# Designing a nanobody against SpoIIID

The target is the sporulation transcriptional regulator SpoIIID, from Eubacteriales.

Target sequence: MEKHIHNRVLTICSYILETQATVRQAAGVFGISKSTVHKDLTDRLPSVNKELTCAVKLVLNYNKAECSSRGGKALRQKYIKQEA

Starting nanobody, numbered sequentially along its chain: QVQLQESGGGLVQAGGSLRLSCAASGRTDSIKIMGWFRQAPGKEREFVAAIRWSDGSTKYVDSVKGRFTISRDNSKNTVYLEMNSLKPEDTAVYYCGAGVVSWLSSFSENMVQYWGQGTQVTVSS

A model of the two together, with the target as the first chain:
């Protein structure tokens, strides 16, 4: 993954986790298409960190079935602790 | 856009102490976590310690717990690694890393956006 894409993926991830922004809102803030944001979060972020991918999906209400019930509970606990 | 500069490395005997510093400059307002990684000769770079900027929460690799302390100086955008009871296996190049995601428990090499150039720590027996 090119460095500027890696940095963008992490920056978008940080923004969504901190603000609970939608894909549309993130696209507007970063000046890129909704499809690019979606690809960054669904295709590129998993290669960086799968736990962050699940955390972002939980914030966006995307595809919760991909995070197992046990895994989903652990991710929520981690997410809540880091936000606190 | 962010530059990290490590200092404080050197040669020390086993059981000794060193203090590493990492100063961040440039567009530092997005940095949420700063930490230390190390790479021994012939090995992959490994996580050592990290600190979350917002609340000072820390994380350490098990092999350094009780011997190393990470701390910060918010006024200088600087983190420190106090290394005590040093062992020959602590010999490595130590790298400062900074990330923009505040999720400390999963902070790893792939979460680092900015790297320093590294500083050599050599612990002799």
């Amino acid at each position: 993954m090119e460095k500027h894409i890696h940095n963008r993926v992490l920056t978008i991830c940080s923004y969504i986790l901190e603000t609970q922004a939608t894909v549309r809102q993130a696209a507007g803030v970063f000046g890129i298409s909704k499809s690019t944001v979606h690809k960054d979060l669904t295709d590129r972020l998993p290669s960086v960190n799968k736990e962050l991918t699940c955390a972002v999906k939980l914030v966006l209400n995307y595809n919760k079935a991909e995070c197992s019930s046990r895994g989903g509970k652990a991710l929520r606990q981690k997410y809540i602790k880091q936000e606190a | 856009q962010v530059q990290l500069q490590e200092s404080g490395g050197g040669l020390v005997q086993a059981g000794g102490s060193l203090r590493l510093s990492c100063a961040a400059s440039g567009r530092t307002d997005s940095i949420k976590i700063m930490g230390w990684f190390r790479q021994a000769p012939g090995k992959e770079r490994e996580f050592v310690a990290a600190i979350r900027w917002s609340d000072g929460s820390t994380k350490y690799v098990d092999s350094v717990k009780g011997r190393f302390t990470i701390s910060r100086d918010n006024s200088k955008n600087t983190v420190y690694l106090e290394m005590n009871s040093l062992k020959p296996e602590d010999t490595a190049v130590y790298y400062c890393g900074a990330g923009v995601v505040s999720w400390l428990s999963s902070f790893s090499e792939n979460m680092v956006q900015y790297w320093g150039q590294g500083t050599q720590v050599t612990v002799s027996s």

Every structure and ranking here reflects how a computer model sees the interface, and none comes from an experiment.

## Design 1

Problem: The starting nanobody is the running best. How does it fare with N110H in CDR3?

Solution: It ranks worse, and the replacement is dropped. The model cannot place the binder reliably with either asparagine or histidine here, so contacts offer no explanation.

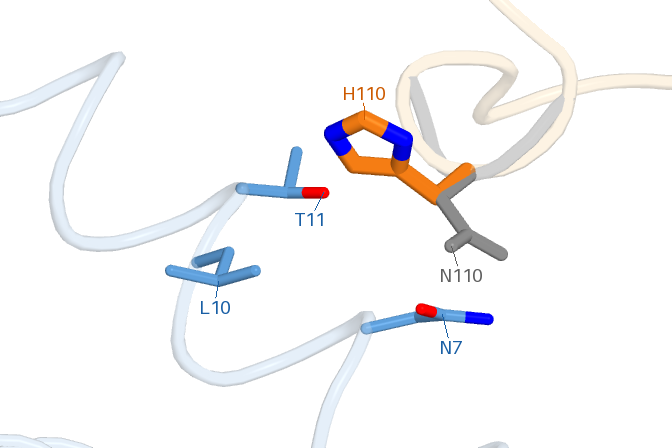
N110H near target N7, L10 and T11, with the old binder laid onto the new pose (old side chain gray, new one orange, target residues blue). Throughout, dashed lines are the polar contacts of just the one model drawn; the text follows the consensus of the predictions, so the two can differ.

## Design 2

Problem: What happens when R52E reverses a charge in the binder's CDR2?

Solution: The design ranks worse than the start, so R52 stays. Neither version has a dependable pose, and the loss cannot be traced to a particular charge pair.

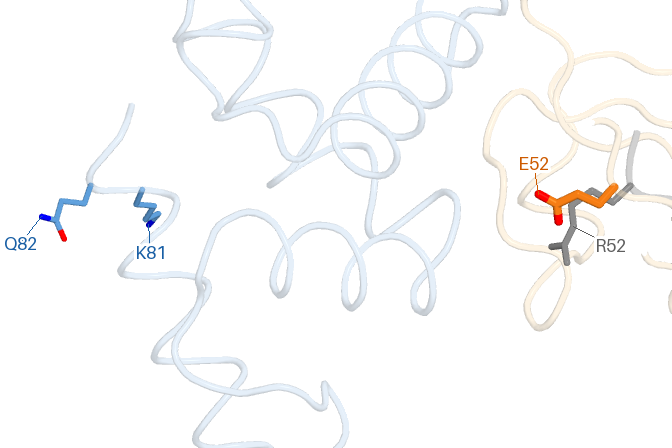
R52E beside target K81 and Q82.

## Design 3

Problem: S106I and N110L make CDR3 more hydrophobic, while Q113N shortens an amide side chain. How does the combination rank?

Solution: It ranks worse and is discarded. The binder's position remains uncertain, and the three effects cannot be separated.

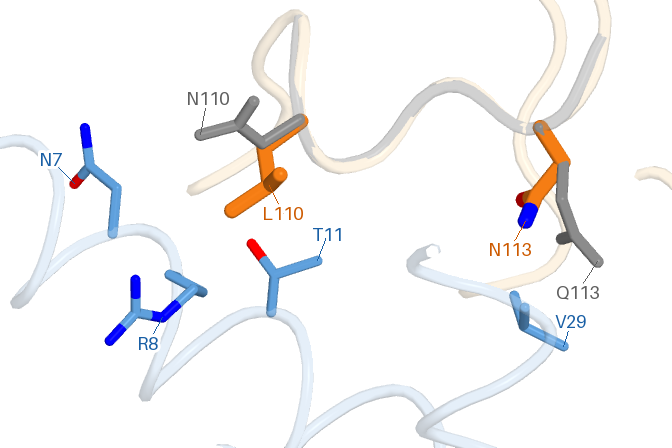
N110L and Q113N with target N7, R8, T11 and V29, the old binder overlaid on the new pose.

## Design 4

Problem: Q113D puts a negative charge in CDR3. What is the result?

Solution: The start stays ahead, as this design ranks worse. Aspartate leaves the pose as unsettled as glutamine does, with no trustworthy contacts to compare.

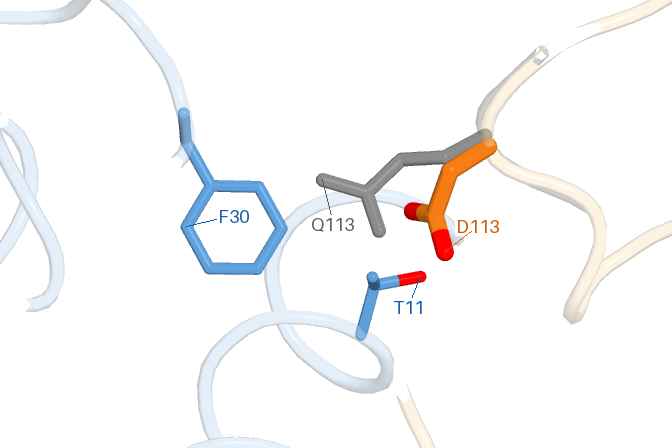
Q113D with target T11 and F30, the old binder overlaid on the new pose.

## Design 5

Problem: How does V112I, which adds one carbon to a CDR3 side chain, compare with the start?

Solution: It ranks worse, so valine is kept. The model still finds no convincing placement, leaving the cause unknown.

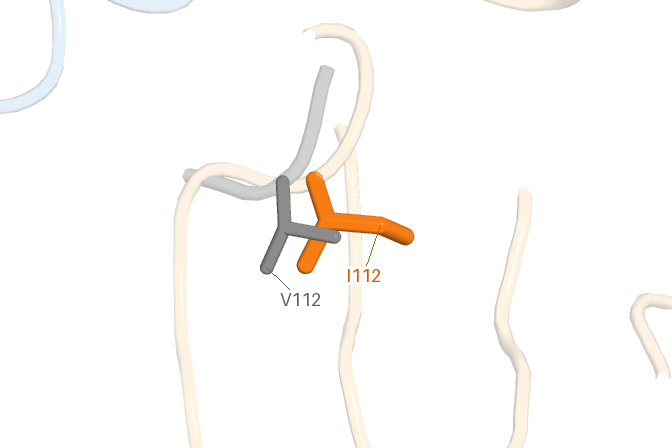
V112I, with the old binder overlaid on the new pose and no target residue near enough to draw.

## Design 6

Problem: N110F brings an aromatic ring into CDR3. Where does this design rank?

Solution: It too ranks worse and is set aside. Phenylalanine, like histidine, is bulkier than asparagine, but without a reliable pose there is no evidence of a clash.

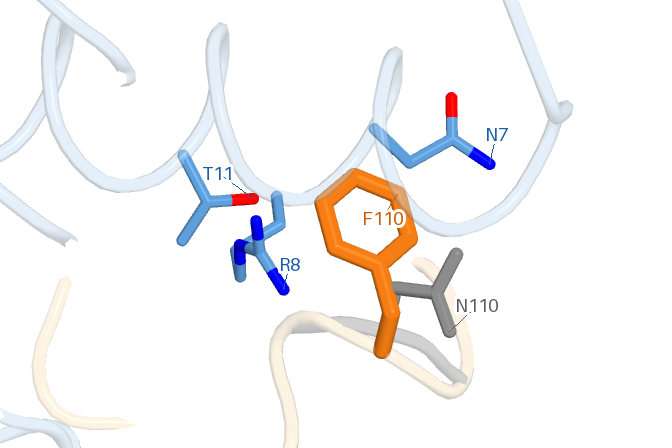
N110F with target N7, R8 and T11, the old binder overlaid on the new pose.

## Design 7

Problem: What comes of combining V100I, N110S and Q113Y, all in CDR3?

Solution: The design ranks far better and becomes the running best, carrying all three replacements forward. A well-defined pose appears where there was none. Binder I100 lies against target L10 and T11, and its backbone hydrogen-bonds to target S14. Binder Y113 rests on N7 and L10 of the same target helix. Binder S110 nestles against target V48, hydrogen-bonding to that residue's backbone and, through its own backbone, to target H6.

Isoleucine and tyrosine plausibly help by covering the hydrophobic L10, while serine offers a compact polar fit. Because they arrive together, none can be credited alone.

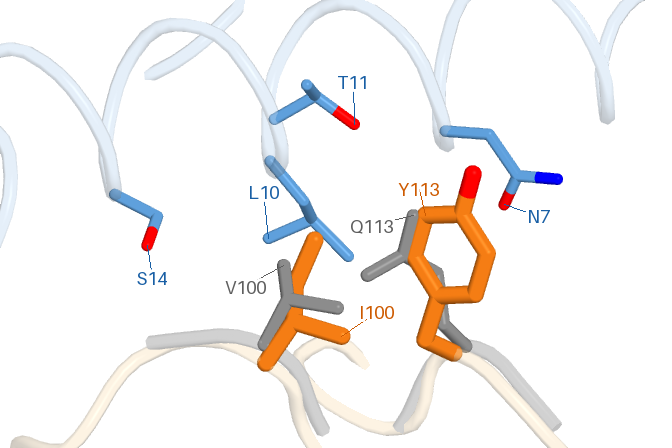
Q113Y and V100I with target N7, L10, T11 and S14.

## Design 8

Problem: K32R in CDR1 accompanies S110G and Y113L in CDR3. How do they compare with design 7?

Solution: Together they rank far worse, and none is kept. The pose becomes unreliable. In the running best, binder K32 forms a salt bridge with target E18, S110 engages target H6 and V48, and Y113 covers target N7 and L10. Arginine preserves the charge, whereas glycine removes a hydroxyl and leucine gives up a ring. The CDR3 replacements are therefore likelier culprits, though this design cannot establish that.

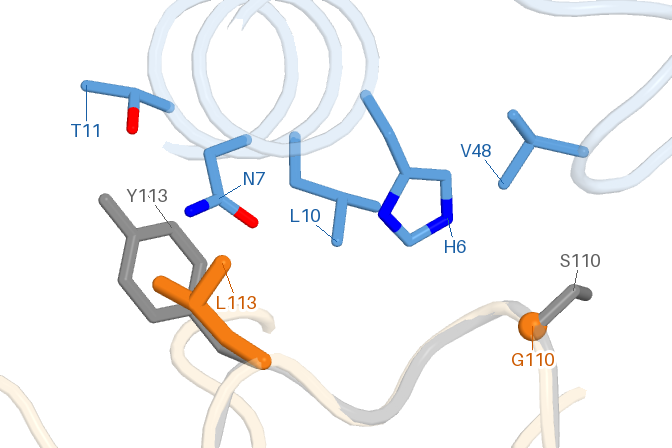
S110G and Y113L laid onto the earlier pose, with target H6, N7, L10, T11 and V48.

## Design 9

Problem: I100V, V101A and W103V each shrink a hydrophobic CDR3 side chain. What follows?

Solution: A far worse ranking follows, and design 7 stands. In that design, binder I100 touches target L10 and T11, and V101 touches target S14 and L52. Binder W103 spreads over target L17, E51, L52, A55, I80, E83 and A84, also hydrogen-bonding to E51. With all three trimmed, the model no longer settles on a pose. The combined loss of nonpolar surface may be too great, but each position's share is unknown.

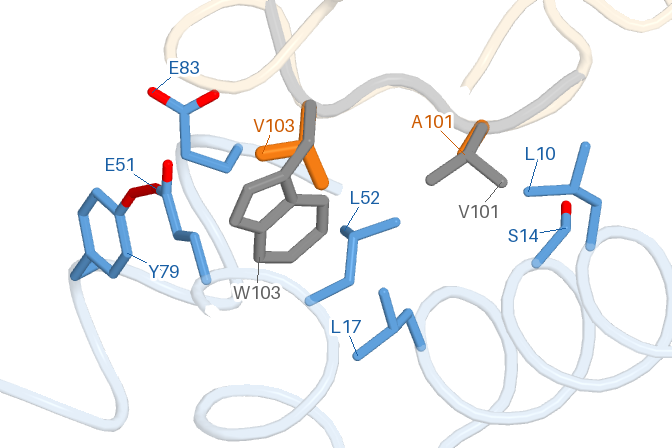
W103V and V101A laid onto the earlier pose, with target L10, S14, L17, E51, L52, Y79 and E83.

## Design 10

Problem: What does V101I alone do in CDR3?

Solution: The ranking is essentially unchanged, so valine stays. Isoleucine retains valine's contacts with target S14 and L52 and also reaches C13, while binder R52 gains a hydrogen bond to the backbone of target A84. However, binder K32 loses its salt bridge to target E18, and I100 loses its contact with target T11 and its backbone hydrogen bond to S14. The gains and losses appear to cancel.

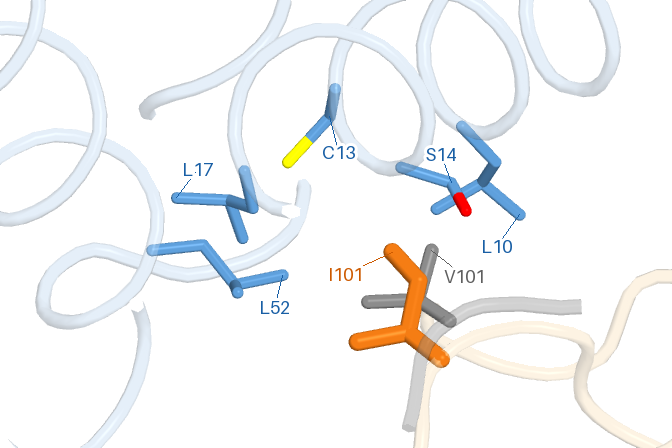
V101I among target L10, C13, S14, L17 and L52.

## Design 11

Problem: S30D changes CDR1, while S110N and Y113Q restore starting residues in CDR3. How does this rank?

Solution: It ranks worse than the running best and is dropped. Binder position 30 has no lasting target contact as either serine or aspartate. Binder N110 keeps the backbone hydrogen bond to target H6 but loses serine's interactions with V48. Binder Q113 still touches target N7 but no longer covers L10. These losses probably explain the decline, although no replacement is isolated.

A pose does survive. Since only S30D and V100I distinguish this design from the start, I100 may help establish it.

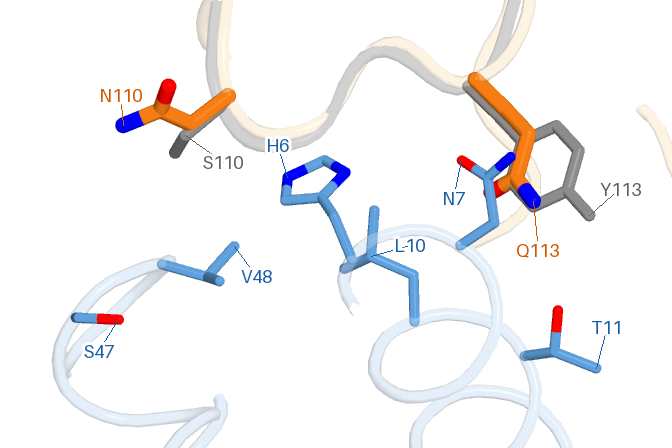
Y113Q and S110N with target H6, N7, L10, T11, S47 and V48.

## Design 12

Problem: How does the CDR2 replacement R52E fare when made in design 7?

Solution: This time it ranks far worse, and arginine is retained. Binder R52 only grazes target Q82 and E83, yet with glutamate the pose becomes uncertain. Repulsion from the acidic E83 is a reasonable inference, and the same replacement also does harm in design 2. Charge may matter even where direct contact is slight.

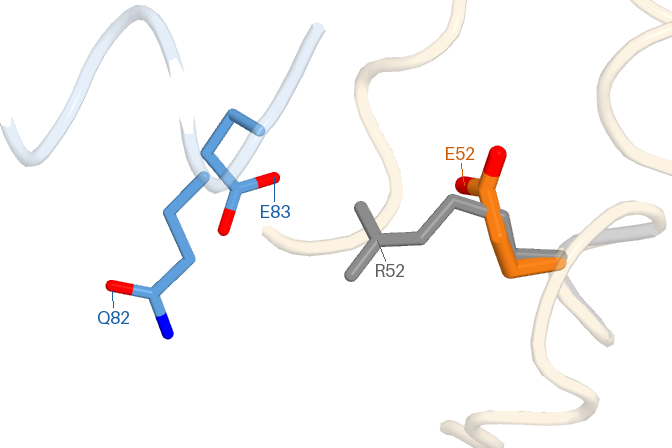
R52E laid onto the earlier pose, beside target Q82 and E83.

## Design 13

Problem: What is the effect of W103H, S105F and Y113R together in CDR3?

Solution: The trio ranks far worse and is not carried forward. No dependable pose remains. Histidine is more polar than the tryptophan that lies over target L17 and L52. Phenylalanine cannot make serine's hydrogen bond to target E51, and arginine brings a charge to where tyrosine covers target L10. Any of these could contribute.

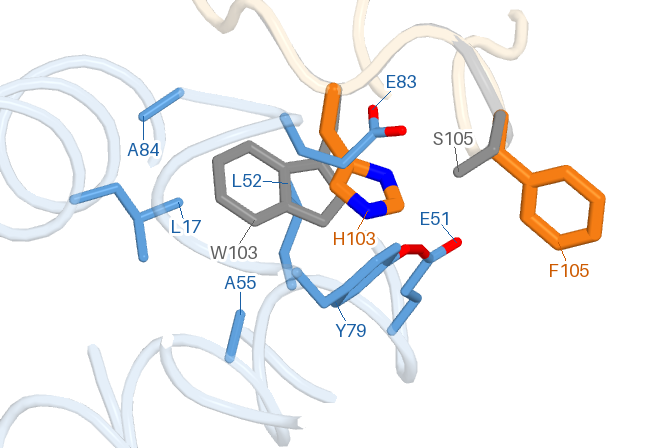
W103H and S105F laid onto the earlier pose, with target L17, E51, L52, A55, Y79, E83 and A84.

## Design 14

Problem: S108G removes a small CDR3 side chain. How does the design respond?

Solution: It ranks far worse, so serine stays. Binder S108 merely brushes target N49, and glycine makes no persistent contact. The larger losses are elsewhere: binder K32 gives up its salt bridge to target E18, S105 its hydrogen bond to target E51, and S106 its packing against E51. Glycine's flexibility may loosen the loop shape that supports these interactions.

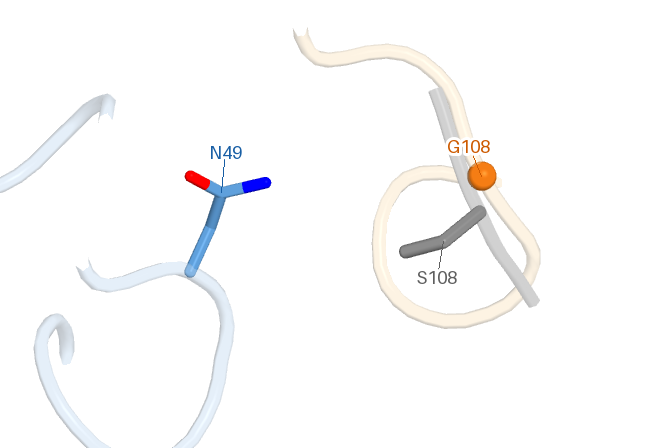
S108G near target N49.

## Design 15

Problem: Where does L104Y, an aromatic replacement in CDR3, rank against the running best?

Solution: It ranks far worse and is discarded. Binder L104 has no consistent target contact, whereas tyrosine lies against target T11, S14, Y15 and F30, with a backbone hydrogen bond to E18. These contacts belong to a different pose, however. They seem to come at the expense of the earlier arrangement, so a better-connected residue need not mean a better interface.

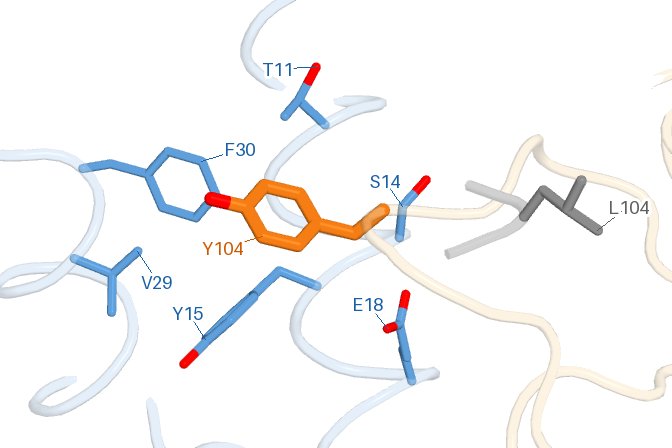
L104Y with target T11, S14, Y15, E18, V29 and F30, the old binder overlaid on the new pose.

## Design 16

Problem: What happens when K32R in CDR1 is made by itself?

Solution: The design ranks better and takes over as the running best. Both lysine and arginine form a salt bridge with target E18, so that contact alone does not explain the gain. Arginine's longer reach and broad charged group may give a more favorable geometry. The result also points to S110G, Y113L or both as the trouble in design 8.

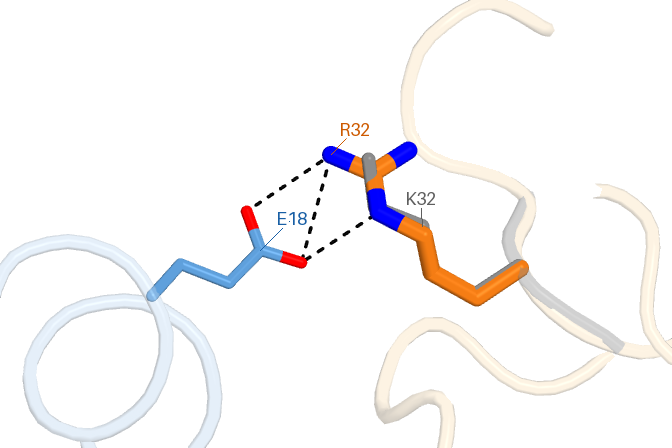
K32R beside target E18.

## Design 17

Problem: With R32 in place, how does V112L in CDR3 fare?

Solution: Leucine ranks far worse, leaving design 16 ahead. Binder V112 makes only glancing contact with target H6 and L10, yet replacing it leaves the pose in doubt. Such light contacts explain little. Since isoleucine also ranks worse in design 5, the loop may have little room here for anything larger than valine.

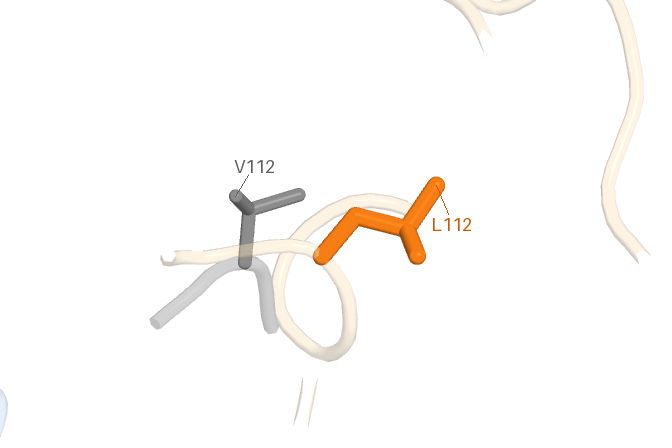
V112L laid onto the earlier pose, with no target residue near enough to draw.

## Design 18

Problem: S102A removes a hydroxyl from CDR3. What does that do to the ranking?

Solution: The design ranks about level with the running best, and serine is kept. Alanine still touches target A84 but cannot make serine's hydrogen bond to the backbone of target E83. Binder R52 bonds to that backbone instead, perhaps compensating. Binder W103 also loses contact with target L17, I80 and A84 at no evident net cost.

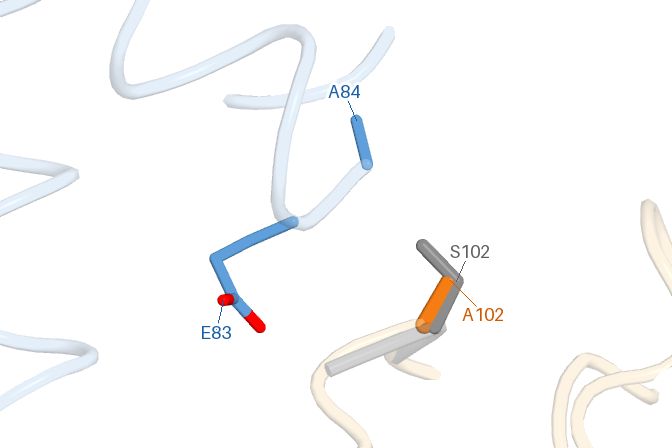
S102A with target E83 and A84.

## Design 19

Problem: W103I exchanges a large aromatic CDR3 side chain for a branched aliphatic one. How does it compare?

Solution: It ranks better, and this design becomes the running best. Tryptophan touches target L17, E51, L52, A55, I80, E83 and A84 and hydrogen-bonds to E51 and Y79. Isoleucine keeps only the packing against E51 and L52. Elsewhere, binder R52 loses a salt bridge to target E83, V101 loses contact with target L52, and S106 stops packing against target E51. Binder Y113, meanwhile, gains a hydrogen bond to target T11.

The contacts do not fully explain the improvement. A compact hydrophobic residue may let the loop sit more comfortably on the target helices. Valine and histidine appear here only alongside other replacements, so their poor results do not show that this position needs a large side chain.

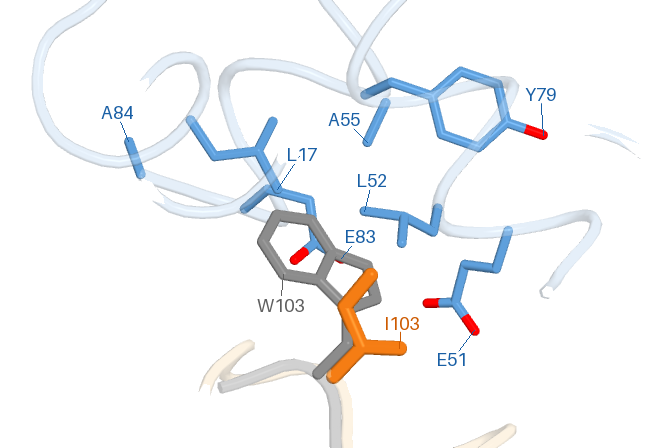
W103I with target L17, E51, L52, A55, Y79, E83 and A84.

## The final design

Design 19 is the best overall. It carries K32R, V100I, W103I, N110S and Q113Y, ranks far better than the start, and has a confidently predicted interface.

Final sequence: QVQLQESGGGLVQAGGSLRLSCAASGRTDSIRIMGWFRQAPGKEREFVAAIRWSDGSTKYVDSVKGRFTISRDNSKNTVYLEMNSLKPEDTAVYYCGAGIVSILSSFSESMVYYWGQGTQVTVSS

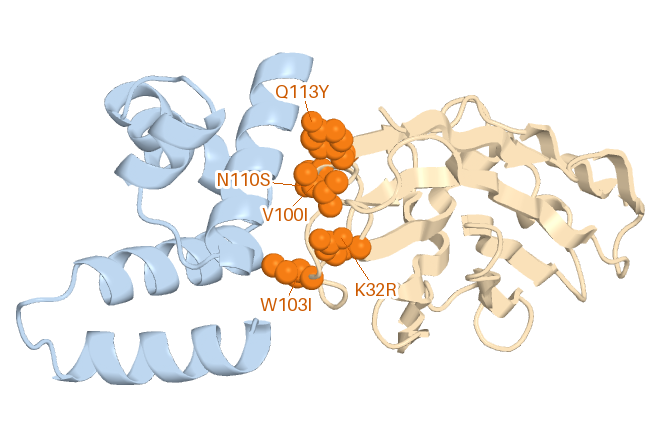
The whole final complex, with the target pale blue, the binder pale orange and the side chains that differ from the start as orange spheres.

## What this target wants from a binder

The predictions favor a CDR3 that covers the target's helical surface around L10 and L52 with hydrophobic side chains. Binder I100 lies on target L10, T11 and S14, with a backbone hydrogen bond to S14. Binder Y113 covers target N7 and L10 and hydrogen-bonds to T11. Valine at binder position 101 suffices against target S14, isoleucine at 103 suits target E51 and L52 better than tryptophan does, and binder M111 rests on target N49 and L52.

Small polar side chains complete the modelled interface. Binder S105 hydrogen-bonds to target E51, S106 to N49 and E51, and S110 to H6 and V48. Target E18 takes a positive partner at binder position 32, preferably arginine.

The predictions disfavor glutamate at binder position 52, glycine at 108, tyrosine at 104, and leucine or isoleucine at 112, even though the original residues touch the target lightly or not at all. They also argue against shrinking positions 100, 101 and 103 all at once, or giving up S110 and Y113 together.